# An antibody Fv against a PepSY-like protein

The target was a putative PepSY-like beta-lactamase inhibitor from Leeuwenhoekiella.

Target, whose residues appear without a chain prefix: MKNVKLMLLGLTGITAVHAQDLTPDRVPQAIRASFQQNYAQATDVEWEQEYPGYSVAFEVDRMDHEIWYDKSGAILKSEQELTVDELPQGVHDALLKAHKDFTIEEVEKLDIKGKITYTVELEKGWFQEREVVVDATGKILSDLED

Starting Fv, with VH and VL each numbered sequentially: VH: EVQLQESGAELMKPGASVKISCKATGYSYISRVTEWIKQRPGHSLEWIGEISTGDGETYYNEKVKGKVTFTADASSNTAYMQLSSLTSEDSAVYYCAREGYQKHYWGQGTTLTVSS VL: DIELTQSPATLSVTPGDSVSLSCRASQSVGNKLHWYQQKSHESPRLLIKYVSSLLSGIPSRFSGSGSGTDFTLSINSVETEDFGVYFCQQVYNNNVTFGGGTKLDIK

Predicted starting complex, target first:
Amino acid sequence: MKNVKLMLLGLTGITAVHAQDLTPDRVPQAIRASFQQNYAQATDVEWEQEYPGYSVAFEVDRMDHEIWYDKSGAILKSEQELTVDELPQGVHDALLKAHKDFTIEEVEKLDIKGKITYTVELEKGWFQEREVVVDATGKILSDLED
Amino acid sequence: EVQLQESGAELMKPGASVKISCKATGYSYISRVTEWIKQRPGHSLEWIGEISTGDGETYYNEKVKGKVTFTADASSNTAYMQLSSLTSEDSAVYYCAREGYQKHYWGQGTTLTVSS
Amino acid sequence: DIELTQSPATLSVTPGDSVSLSCRASQSVGNKLHWYQQKSHESPRLLIKYVSSLLSGIPSRFSGSGSGTDFTLSINSVETEDFGVYFCQQVYNNNVTFGGGTKLDIK
């Protein structure tokens, strides 16, 4: 289980309202069946009720995943942690061209109904940190100092 | 294995200048940024600044204004720190450091002694 | 400058004791606080990055906690190899500073 997510995507709302963990029997069968079919190897599975449907957090090969389903079982969005090697080469090259001498520390992929973006943590030396959001073509969408 | 090899100990007179080197050797993923740190005997660590060997970007601790100059040679993977107008306050061990994946590398330290 | 105040200055213990070392920042540094160990006549060694993340090869008896201005390094069941000086470091911005150190000595 990955315990050091204070830096990864640092997206905290005004008030973090933690939904209660649901036992699997409180999740609609269609959603559970879809999840099991696609992620049979998942570990540390935690369900939550999140308007307008349900979310599930889990790991595959020690990499964090989260999927949001609507009430009917359709996937609204998914997030997954990637290794640096899993970043598409064109995206990798665009990031390092834009940020010479930075290193890629962490990568998260967001998929909203086939629209893919990556959130990437970059570091240079001891104190320079950047959070960059980039699309699948390598176009930088957001570039913020951390 | 990555190693940071610093130049040897220096005995200098007040008013002189000295240039300390830090050469990275070995094959591994390692940051292109070299950090420089001062430690006087019995004292804590003091960050001097950093240099990036790729784009040449430098940052200096405000307290070393006018004392320190960083340079680098990317082809030899070597960073340099020059200290000018030496005084006894410059007597210390000087370290270089660079980040790697899940490990930080430090040079062995260069002892500088400034005495009349 | 962001000052880091470490306490105690010296801590004398017997192997097997559990200890906590304090680091207080003069202003919030968020989670940008690291811990180093330095043994006599050696270069510093990074133990913990970003408050609580142990580096590879660091024994699990080391742990870190805190946020903002107050941080703690804990060693559960000190071993003879753990004696030395411990420094905290903040990297909040381009004003990198270290604490004064806590010396962990054998009793």

All structures and binding outcomes below were predicted by computation, and none was measured.

## CDR-H3 and the W126 loop

With VH E57H/VH E99R/VL V91T, the predicted association with the target improved. VH E99 had placed a negative charge near E123. Arginine formed a salt bridge there and hydrogen-bonded to the G125 backbone while still packing on W126. VH H57 gave up the glutamate's bonds to K124 and Q128, and VL T91 kept W126 but lost F127. The charge reversal was the likeliest source of the gain, although no variant tested it alone. All three swaps entered the current lead.

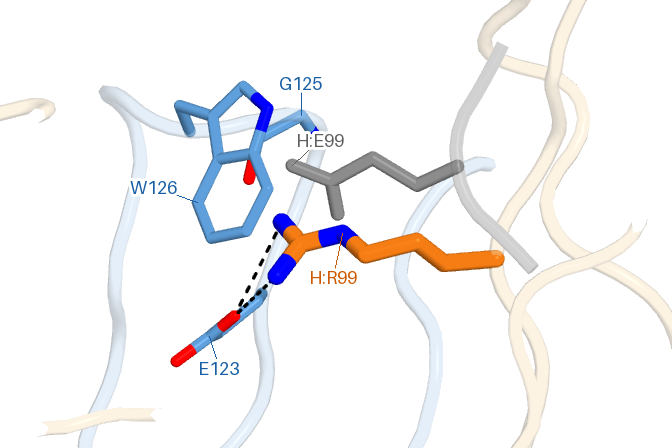
VH E99R beside E123, G125 and W126, with the old side chain gray, the new one orange and target residues blue. In every panel, a dashed line is a polar contact in that particular model; the text goes by what most predictions agree on, which may be fewer bonds.

## The heavy-chain loops around D101

The VH V33F/VH G54W/VL T91V variant showed sharply reduced predicted binding. VH V33 had rested against K124 and G125, and the VH G54 backbone had hydrogen-bonded to D101. The variant could not be placed reliably on the target. Since VL V91 merely restored the starting residue, crowding by the new aromatic rings was the more plausible cause. The swaps were discarded.

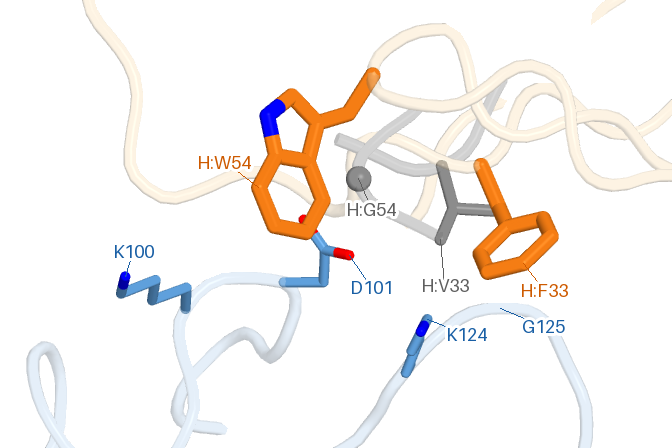
VH V33F and VH G54W with K100, D101, K124 and G125.

For predicted binding, VH D55R/VH Y101E/VL N94S was strongly detrimental. VH D55, though close to the like-charged D101, had hydrogen-bonded to it through the backbone and formed a salt bridge with K124. Arginine held no lasting contact. VH E101 reached H92 and kept V84, but lost the tyrosine's packing on T83 and E105. VL S94 settled against F127. The heavy-chain losses probably outweighed the new contacts, and the current lead stood.

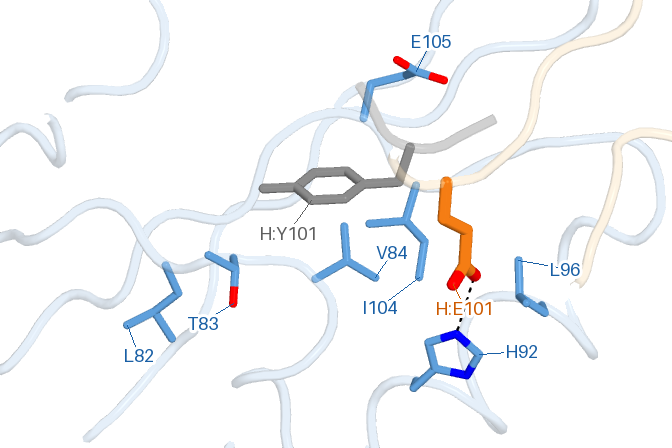
VH Y101E with nearby target residues, including T83, V84, H92 and E105.

## CDR-H1 and CDR-L2

With VH R32F/VL Y50N, the modelled association improved. VH F32 still packed on D101, without the arginine's salt bridge. VL N50 exchanged the tyrosine's contacts with E123 for a backbone hydrogen bond to N3. Meanwhile, VH Y29 gained packing on V84 and H92 and a hydrogen bond to D85. This new seating may have paid for the lost polar contacts, but neither swap could be credited alone. Both were carried forward.

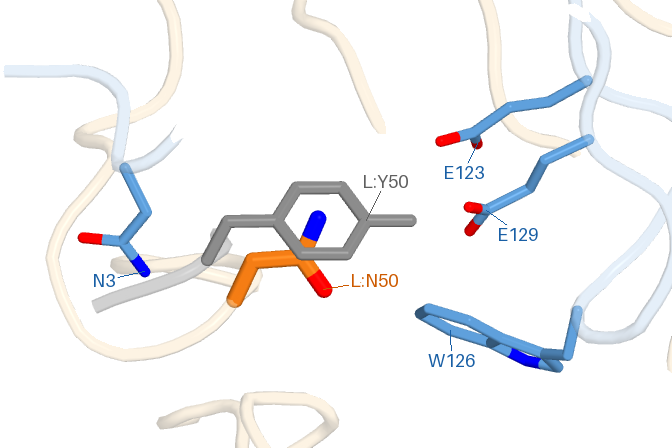
VL Y50N with N3, E123, W126 and E129.

The VH S31I/VH F32L variant showed much weaker predicted binding. VH S31 had only brushed T103, and isoleucine found no stable partner. VH L32 still lay against D101, but VH Y29 lost its packing on V84 and H92. Replacing a small polar residue and a flat ring with branched aliphatic side chains may have unsettled CDR-H1. Neither swap was kept.

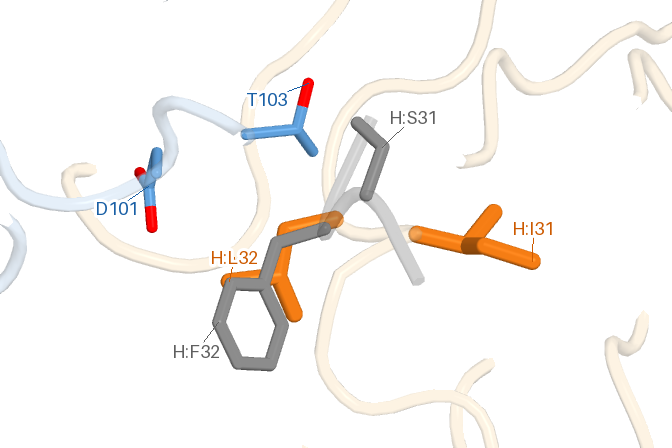
VH S31I and VH F32L with D101 and T103.

## CDR-H2 and its neighboring loops

In the prediction, VH G54N/VH Y101M was detrimental to binding. VH N54 hydrogen-bonded to D101, but the glycine's backbone bond disappeared, as did the bond from VH S52. VH M101 retained V84 without T83 or E105, and VH Y29 lost V84 and D85. A flexible methionine apparently covered this surface less well than a broad ring. The current lead was retained.

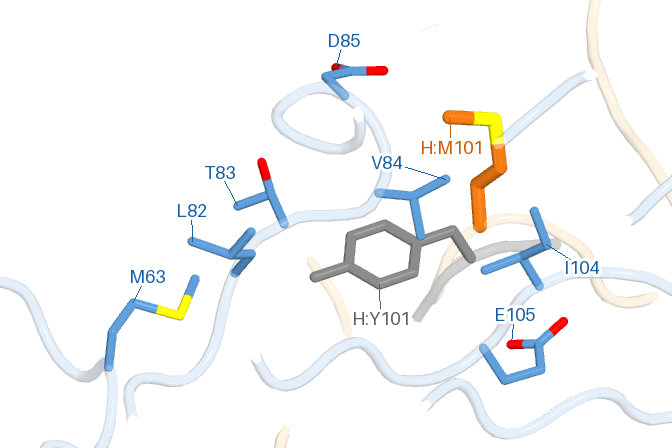
VH Y101M with nearby target residues, including T83, V84 and E105.

With VH S52K/VL N31G, the computed association deteriorated severely. VH S52 had hydrogen-bonded to D101, whereas VL N31 had no persistent contact. No dependable binding arrangement emerged. Lysine might seem a natural partner for aspartate, but it was probably too long for this site and would have brought positive charge near K124. The pair was dropped.

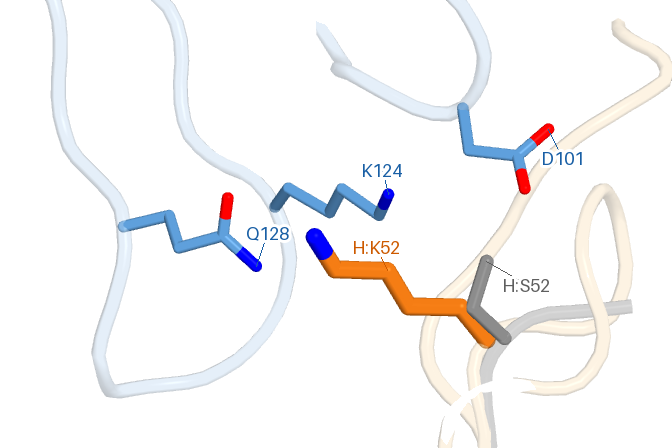
VH S52K laid onto the earlier design's pose, with D101, K124 and Q128.

The VH S52I/VH Y101S variant showed reduced binding in the model. VH I52 packed on K124 in place of the serine's bond to D101. VH S101 touched V84 and bonded to the I104 backbone, but gave up T83 and E105. Added bulk in CDR-H2 and the missing CDR-H3 ring could each have contributed, and the variant was set aside.

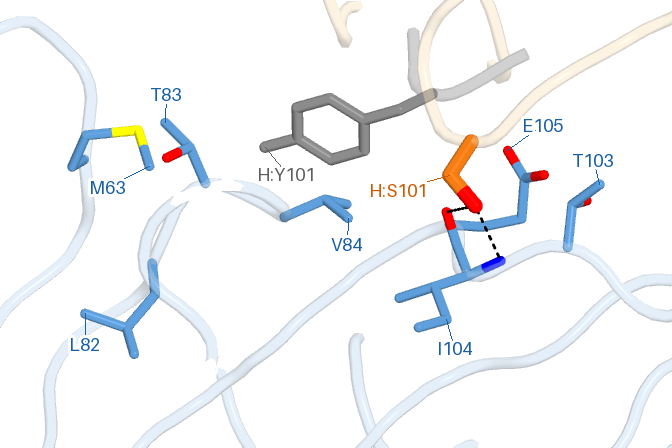
VH Y101S with nearby target residues, including T83, V84, I104 and E105.

As far as predicted binding went, VH F32H/VH D55H/VL V51N was highly detrimental. VH F32 and VH D55 had both contacted D101, while VL V51 had only grazed N3. The variant's position on the target was too uncertain to assign new contacts. Histidine, like arginine earlier, removed the negative charge that paired VH 55 with K124, a plausible common cause. The current lead remained.

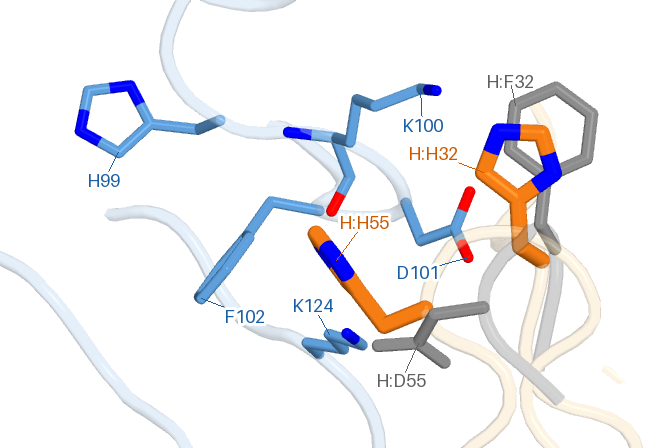
VH F32H and VH D55H laid onto the earlier design's pose, with target residues including D101 and K124.

With VH G54K/VL H34I, the predicted association weakened greatly. The swaps replaced the glycine bonded to D101 and a histidine packed on W126, and no credible complex was obtained. Tryptophan, asparagine and lysine at VH 54 had now all accompanied losses, suggesting that this turn needed glycine's small size or backbone freedom. Both swaps were rejected.

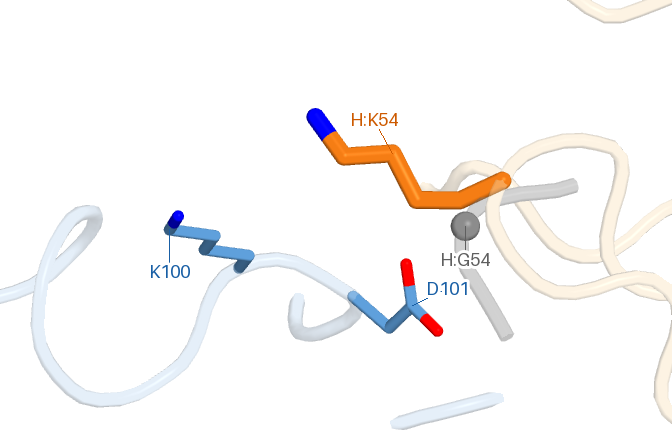
VH G54K with K100 and D101.

## The rim of the heavy-chain site

The VH Y29S/VH G100L variant showed lower predicted binding. Serine lost the tyrosine's contacts with V84, D85 and H92, and leucine lost the glycine's faint contact with E105. The Fv shifted on the target, gaining bonds from VH S31 to D101 but losing the one from VH S52. The tyrosine may have braced the original orientation, though the added leucine could also have displaced it. The current lead was unchanged.

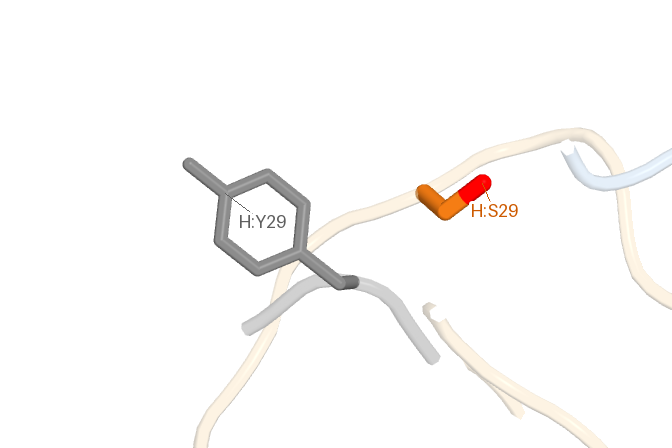
VH Y29S with the old binder laid onto the new pose, where no target residue is close enough to be drawn.

## The light chain beside W126 and F127

For modelled binding, VH Q102N/VL S52V/VL T91I was detrimental. VH N102 kept only a glancing contact with E105, and VL V52 lost the serine's hydrogen bond to N3. VL I91 packed on W126 as threonine had. The removal of hydroxyl groups may have mattered, but these modest contact changes did not clearly explain the decline. None of the swaps was adopted.

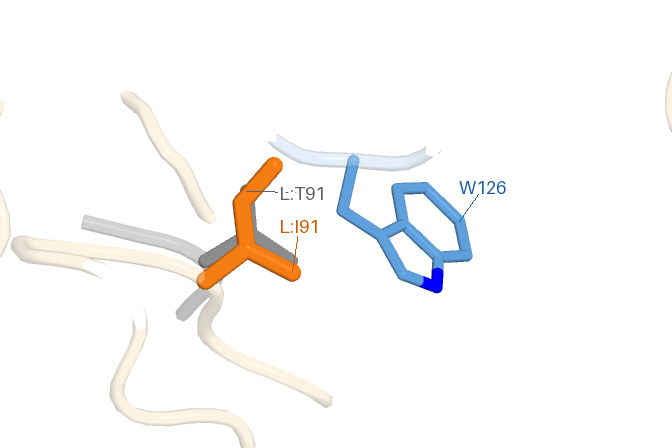
VL T91I with W126.

With VL N50H/VL S53N/VL N94T, the predicted association held about level. VL H50 lost the backbone bond to N3 and skimmed E129, while VL N53 traded a marginal contact with N3 for one with E106. VL T94 packed on F127, which asparagine had scarcely reached. The contacts with N3 thus seemed dispensable, or were offset at F127. The current lead stayed.

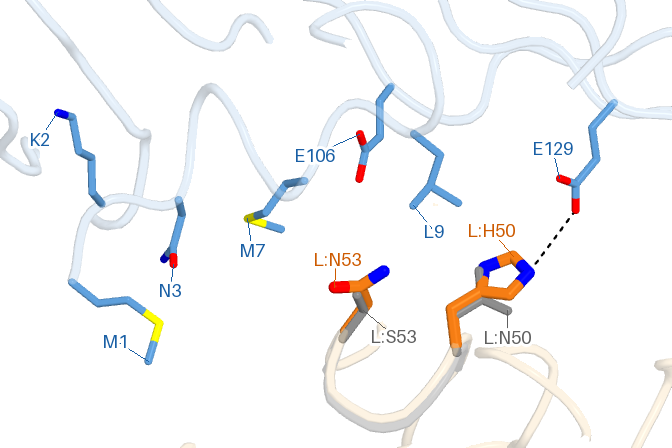
VL N50H and VL S53N with nearby target residues, including N3, E106 and E129.

## The D101 and F127 contacts

The VH S52G/VL N94E variant showed improved predicted binding. VH G52 gave up the serine's hydrogen bond to D101, but VH S31 gained one to that residue's backbone, and VH Y29 moved from V84, D85 and H92 onto L96 and T103. VL E94 packed on F127. Given the losses with lysine and isoleucine, small size at VH 52 probably mattered more than its hydrogen bond, although VL E94 may have shared in the gain. Both swaps were kept.

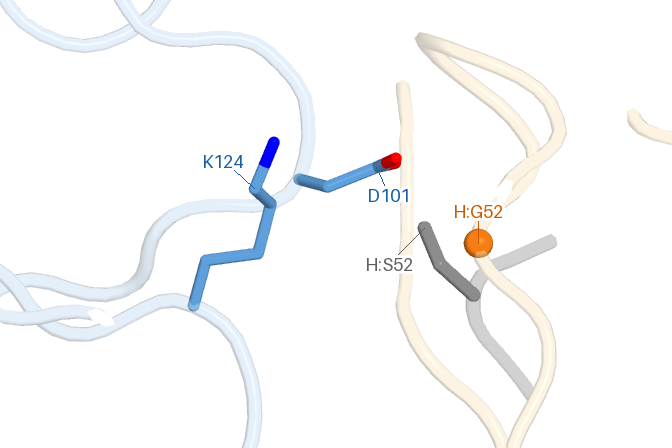
VH S52G with D101 and K124.

## What the target wants from a binder

The best design carried VH R32F/E57H/E99R/S52G and VL Y50N/V91T/N94E. It was predicted to bind far better than the starting Fv, with a confidently modelled interface.

Final Fv: VH: EVQLQESGAELMKPGASVKISCKATGYSYISFVTEWIKQRPGHSLEWIGEIGTGDGHTYYNEKVKGKVTFTADASSNTAYMQLSSLTSEDSAVYYCARRGYQKHYWGQGTTLTVSS VL: DIELTQSPATLSVTPGDSVSLSCRASQSVGNKLHWYQQKSHESPRLLIKNVSSLLSGIPSRFSGSGSGTDFTLSINSVETEDFGVYFCQQTYNENVTFGGGTKLDIK

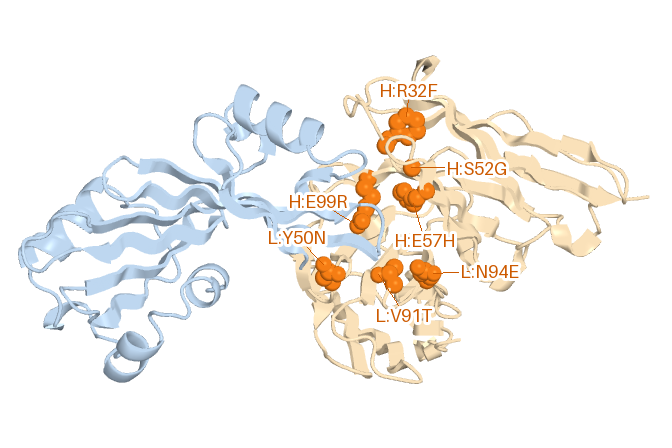
The whole final complex, with the target pale blue, the binder pale orange and side chains that differ from the start as orange spheres.

The predictions favored a close fit around two target loops, though combined swaps left individual preferences as inferences. D101 was held by VH S31 and the backbones of VH F32, T53, G54 and D55. This site favored glycine at VH 52 and 54, and larger residues there accompanied losses even when their charge looked complementary.

On the other loop, W126 was enclosed by VH E35 and R99 and VL H34, K49 and T91, while F127 met VH W47 and Y59 and VL E94 and V96. The flanking charges favored opposite partners: VH R99 and VL K49 for E123, VL K32 for E129, and VH D55 for K124.

At the rim, the predictions favored tyrosine at VH 29 against L96 and T103, tyrosine at VH 101 across T83, V84 and E105, and phenylalanine at VH 32. They argued against replacing these rings, crowding the D101 site, or removing the acidic partner of K124.